# A three-helix minibinder on a DUF3077 protein

The surface this binder covers, on a DUF3077 domain-containing protein from Pseudomonadota, is built from helices. Leucines, alanines, valines and a phenylalanine form a long nonpolar stretch, bordered by charged and polar side chains.

Target sequence: MTEHTIPANAEGLSKNQDKIKSAFETGLTLAALLNVCRAAVHLIEDDDGQFSKTVPGNLGKVLEHAEHLATDVLIGLEMAGAV

Starting binder, 94 residues: NKSKKELKKRLKSIDIFYERNVFPRLEKLQERIEEDKGDDDDDDGEELLEKIKRMKKELEENKKDLEKVIDDEDDEDVEERLRRLYRERLRERR

Backbone model:
Amino acid sequence: MTEHTIPANAEGLSKNQDKIKSAFETGLTLAALLNVCRAAVHLIEDDDGQFSKTVPGNLGKVLEHAEHLATDVLIGLEMAGAV
Amino acid sequence: NKSKKELKKRLKSIDIFYERNVFPRLEKLQERIEEDKGDDDDDDGEELLEKIKRMKKELEENKKDLEKVIDDEDDEDVEERLRRLYRERLRERR
Repeated sequence: MTEHTIPANAEGLSKNQDKIKSAFETGLTLAALLNVCRAAVHLIEDDDGQFSKTVPGNLGKVLEHAEHLATDVLIGLEMAGAV
Repeated sequence: NKSKKELKKRLKSIDIFYERNVFPRLEKLQERIEEDKGDDDDDDGEELLEKIKRMKKELEENKKDLEKVIDDEDDEDVEERLRRLYRERLRERR
């Protein structure tokens, strides 16, 4: 016996609004991170001094988080039945 | 040099992943909300539409800025990496 529920997707929209709103908040956070990451890439491309020594490593860590956020958005939308 | 190129590639791959996997679902969701909202005074629906529009706008502006970083690579393989990560994380949540 499985616990899976197969609701009607059109009717499931109103029941899953909290999950949808959470996915949107995650997506907006991702957009902000990408904006900052892009600015950091511009910075290290023109600078071979102080920032070019530390920023690439930190940017890699932030991008790893951004990749996870991107998958979280997709998972959240699919779990909410917004396929 | 090589590290900088890898970072640009990861940034572009996220944009591509979002365009191919997330934007279509956002557009369908927007259409469903607009159909339900036609003769309805649902404040929650209007809030969701505003969030969708805001998220699309922010990501489109981010995409335009990425093109200025001058990245010409074919990113098909990089998007597949993110789709694999998505599948792993989906499995972990179950």

All structures and binding changes described here are computed predictions, and none has been measured. Each mutant alters the template, the best binder so far, and is compared with it. Changes are always in the binder, and the residues they touch belong to the target.

## M55L

M55, in the binder's second helix, rests on the target's F24, G27 and L28. Predicted binding is unchanged with leucine. It keeps G27 and L28 but loses F24, a contact this position can apparently spare.

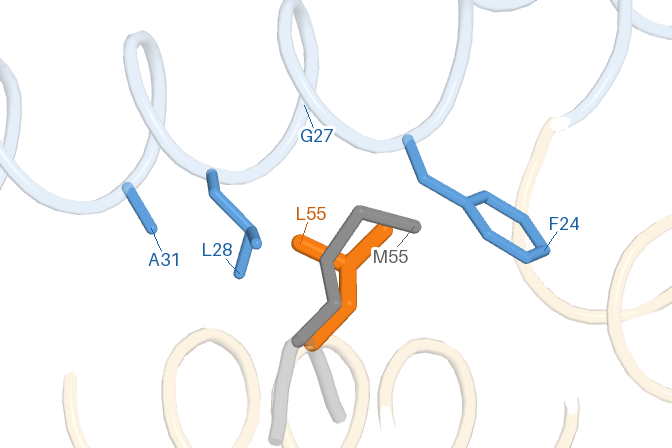
M55L beside target F24, G27, L28 and A31, with the old side chain gray, the new one orange and target residues blue, as in all close-ups. Throughout, dashed lines are the polar contacts of just the one model drawn; some don't hold up in repeat predictions, and the text doesn't count them.

## L26I+L48S+N62D+Y86E

Binder L26 touches target F24 and L77, L48 touches K21 and F24, and N62 hydrogen-bonds to R38. Y86 lies across T71, L74, I75 and E78. Predicted binding is weaker. D62 gains a salt bridge to R38, but I26 and S48 leave F24, and E86 has no steady contact. Lost nonpolar packing may outweigh the new charge pair.

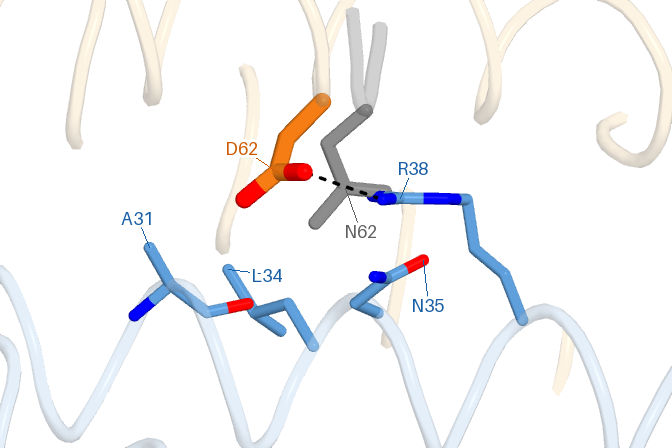
N62D with target A31, L34, N35 and R38.

## R81Q

In the third helix, binder R81 forms a salt bridge with target E67. Glutamine leaves predicted binding about the same. It makes no lasting contact, so the bridge seems dispensable, perhaps because binder R10 also pairs with E67.

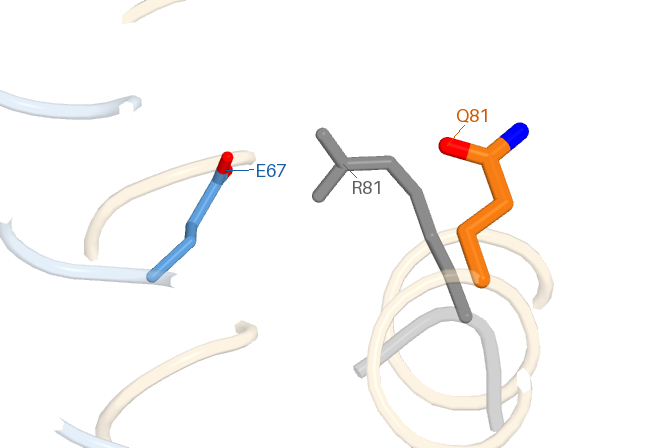
R81Q with target E67.

## K68T

K68, in the binder's second helix, has no steady partner on the target. Predicted binding holds level. Threonine finds no partner either, as expected for a position outside the interface.

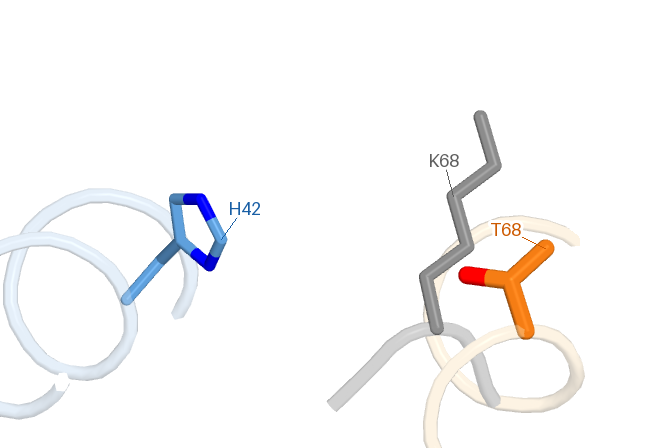
K68T with target H42.

## R10I+L26I+D41G+R94Q

Binder R10 lies on target L63 and pairs with E67, while L26 touches F24 and L77. The loop residues D41 and R94 have no steady contacts. Together the changes make no clear difference to predicted binding. I10 packs against L63 and E67 without a salt bridge, and I26 keeps only F24. The charge at position 10 appears optional here.

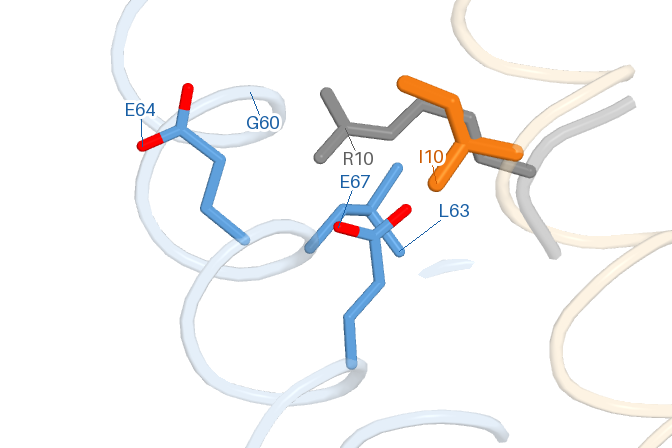
R10I with target G60, L63, E64 and E67.

## R10L+L11V+I14R+R81H

Binder R10 and R81 both pair with target E67. In the first helix, L11 sits against C37, V41 and L63, and I14 against L30, L34, A66 and E67. Predicted binding is much weaker, and the binder cannot be placed reliably. Burying arginine in the largely nonpolar site of I14 is a plausible cause, though shortening L11 or removing both salt bridges could contribute.

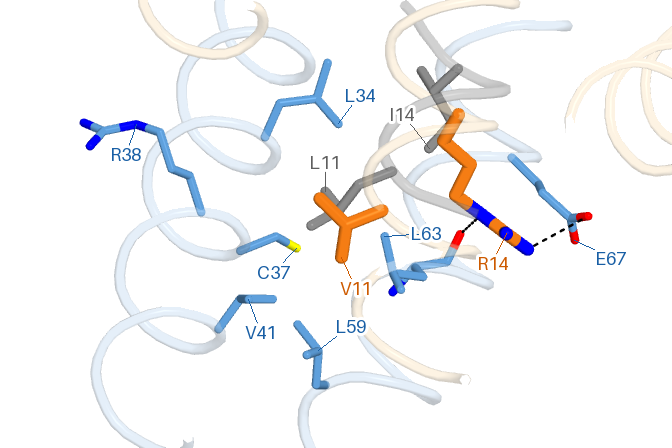
I14R and L11V with target L34, C37, R38, V41, L59, L63 and E67.

## Y18L+L48D+D65N+V69F

Binder Y18 touches target L30. Along the second helix, L48 meets K21 and F24, D65 meets R38, and V69 meets H42. Predicted binding is stronger, and this mutant becomes the template. L18 and N65 keep the old partners, D48 moves to Q17 and I20, and F69 spans R38 and H42. The ring may cover those side chains better, or leucine may suit L30, but no change is tested alone.

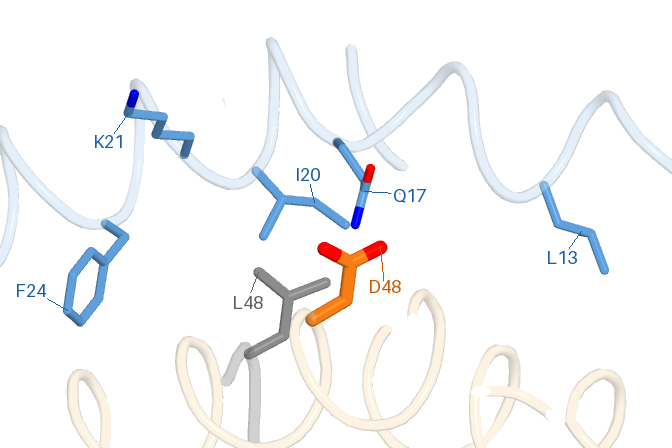
L48D with target L13, Q17, I20, K21 and F24.

## R25Q

R25 of the binder's first helix runs along target L74, L77 and E78, forming a salt bridge with the last. Predicted binding hardly moves. Glutamine still lies against all three, suggesting that packing is enough without the charge.

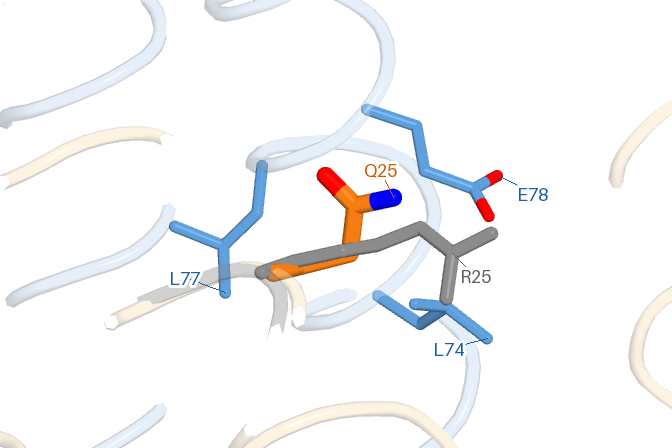
R25Q with target L74, L77 and E78.

## E47Q

Binder E47, in the second helix, hydrogen-bonds to target Q17. The amide gives similar predicted binding. It only grazes Q17, so this peripheral bond probably contributes little.

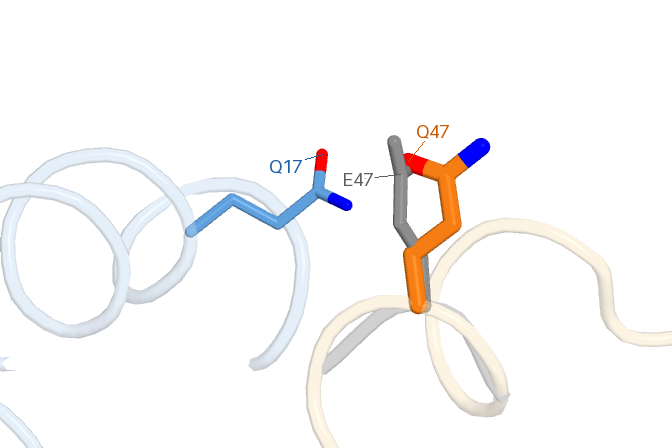
E47Q with target Q17.

## F17W+N21W+R32H+K51L

Binder F17 covers target A70, T71 and L74, and N21 also touches L74. R32 hydrogen-bonds to the backbone of A80 and G81, while K51 lies over I20, K21 and F24. The result is weaker predicted binding. Both tryptophans reach L74, and W17 bonds to the A70 backbone but loses T71. H32 loses its hold, and L51 leaves I20. Two bulky rings a helical turn apart may fit poorly, although the other losses could matter too.

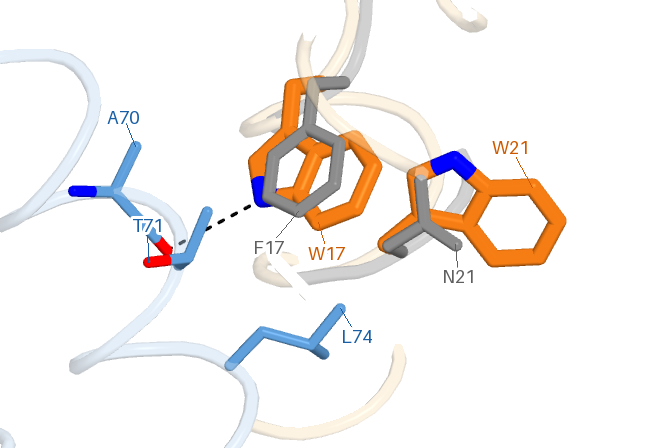
F17W and N21W with target A70, T71 and L74.

## R54V+L59H+N65Q+F69Q

In the binder's second helix, R54 touches target F24, L59 touches L30 and A31, N65 touches R38, and F69 touches R38 and H42. Predicted binding stays where it was. V54 shifts to L28, H59 has no steady contact, and both glutamines keep the old partners. An aromatic ring at 69 thus seems unnecessary in this combination.

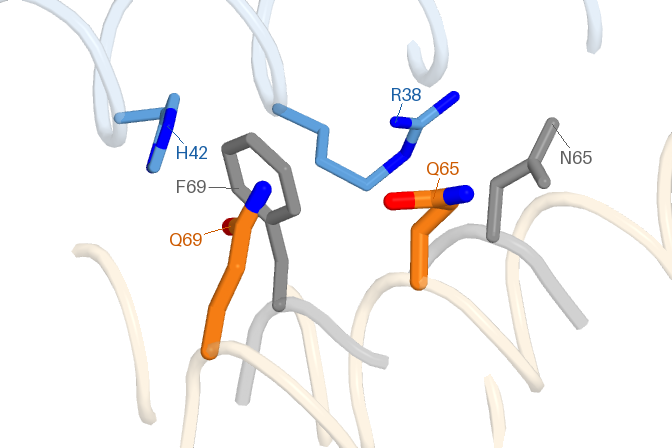
F69Q and N65Q with target R38 and H42.

## R89K

R89, in the binder's third helix, packs against target H68 and T71, hydrogen-bonds to T71 and pairs with D72. Lysine has no appreciable effect on predicted binding. It preserves these interactions, adds hydrogen bonds to H68 and reaches I75. One long, positive side chain apparently serves as well as the other.

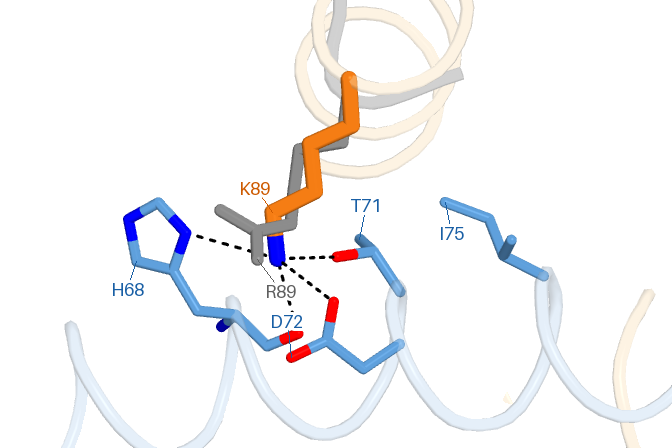
R89K with target H68, T71, D72 and I75.

## L66Y

Binder L66 leans on target R38 from the second helix. With tyrosine, predicted binding is much the same. The larger side chain meets R38 and finds no further partner.

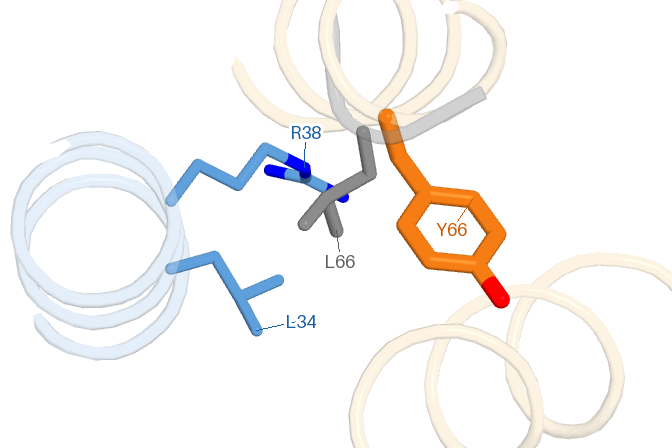
L66Y with target L34 and R38.

## K4L+R10K+D48T+F69V

Binder K4 touches target I44 and E45, and R10 meets L63 and E67. D48 rests on Q17 and I20, and F69 on R38 and H42. Predicted binding is neither stronger nor weaker. L4 and K10 preserve the old contacts, T48 moves to F24, and V69 meets R38 and V41. This casts doubt on D48 or F69 as the sole source of the earlier gain.

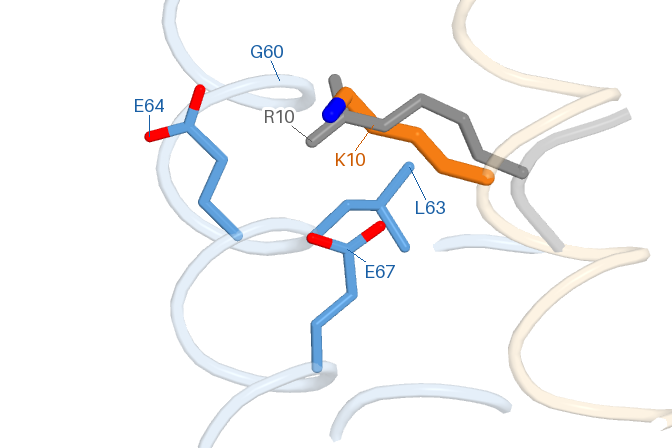
R10K with target G60, L63, E64 and E67.

## R32I+I33L+D48G+Y86L

Binder R32 bonds to the backbone of target A80 and G81, I33 brushes I20, and D48 touches Q17 and I20. Y86 covers T71, L74 and I75 and hydrogen-bonds to E78. There is no real shift in predicted binding. I32 loses contact and G48 nearly does, while L33 settles on I20. L86 keeps T71, L74 and I75, which the earlier glutamate did not, so nonpolar bulk may count for more here than the hydrogen bond.

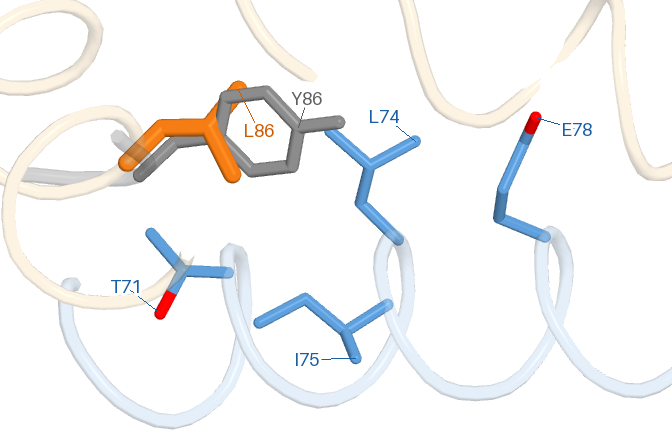
Y86L with target T71, L74, I75 and E78.

## R89Y

Binder R89 contacts target H68 and T71 and forms a salt bridge with D72. Tyrosine makes predicted binding stronger and is carried into the template. Its ring lies across T71, L74, I75 and E78, with a hydrogen bond to E78. This is the patch binder Y86 occupied, which suggests that the third helix shifts. Binder E88 also gains a hydrogen bond to H68, so the benefit may come from both the ring and the new placement.

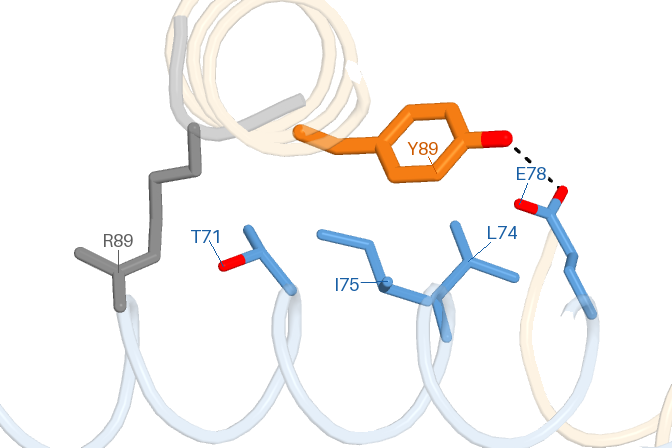
R89Y with target T71, L74, I75 and E78, the old binder laid onto the new pose.

## Y89E

Binder Y89 now covers target T71, L74 and I75 and bonds to E78. Predicted binding is weaker with glutamate, and tyrosine stays. E89 hydrogen-bonds to H68 but leaves the patch and brings its negative charge close to D72. Lost packing and charge repulsion probably both contribute.

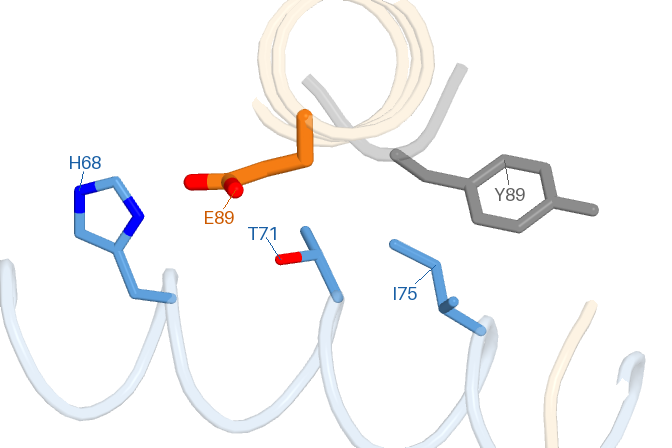
Y89E with target H68, T71 and I75, the old binder laid onto the new pose.

## R10K+F17R+R54K+E58Q

Binder R10 contacts target G60, L63 and E67, and F17 covers A70, T71 and L74. R54 touches F24, and E58 touches L28. This mutant has far weaker predicted binding and no dependable placement on the target. R10K was tolerated in an earlier combination, and the changes at 54 and 58 are conservative. Suspicion therefore falls on F17R, which puts a charge on a mostly nonpolar site, though it is not isolated.

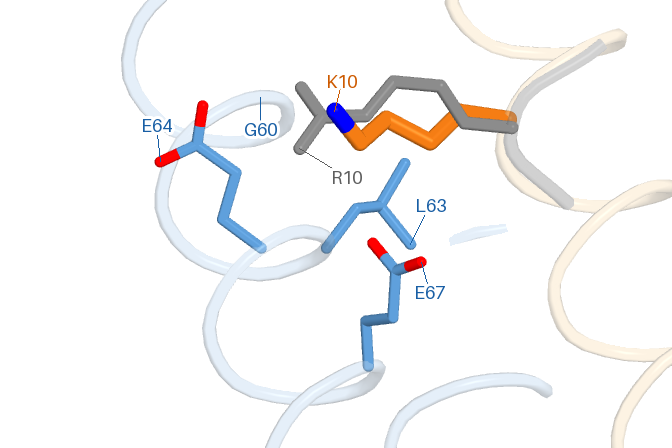
R10K with target G60, L63, E64 and E67.

## Y18L+L48D+D65N+V69F+R89Y: what the target favors

The best design overall carries these five changes. Its predicted binding is much stronger than that of the starting binder, and its interface is modelled with confidence.

Final binder: NKSKKELKKRLKSIDIFLERNVFPRLEKLQERIEEDKGDDDDDDGEEDLEKIKRMKKELEENKKNLEKFIDDEDDEDVEERLRRLYREYLRERR

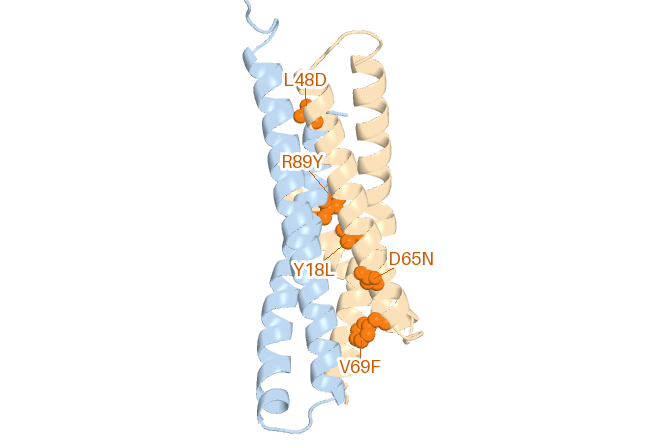
The final complex, with the target pale blue, the binder pale orange and side chains that differ from the start as orange spheres.

The predictions favor a nonpolar face on the binder's first helix. Binder L7 and L11 cover target L63, I14 meets L34 and A66, L18 meets L30, and F17 and V22 lie against L74. The second helix adds M55 over target F24 and G27, with leucine an acceptable substitute, and side chains along R38, where several kinds are tolerated.

On the third helix, the best-supported preference is tyrosine at 89, covering the target's T71, L74 and I75 and hydrogen-bonding to E78. It outperforms both arginine and glutamate in direct comparisons. Salt bridges from binder positions 10, 25 and 81 each appear expendable, and position 48 accepts varied small residues.

The predictions disfavor glutamate at 89, near the target's acidic D72. With less certainty, since these changes come in groups, they also argue against glutamate at 86, paired tryptophans at 17 and 21, and especially arginine at 14 or 17, where the target offers a largely nonpolar surface.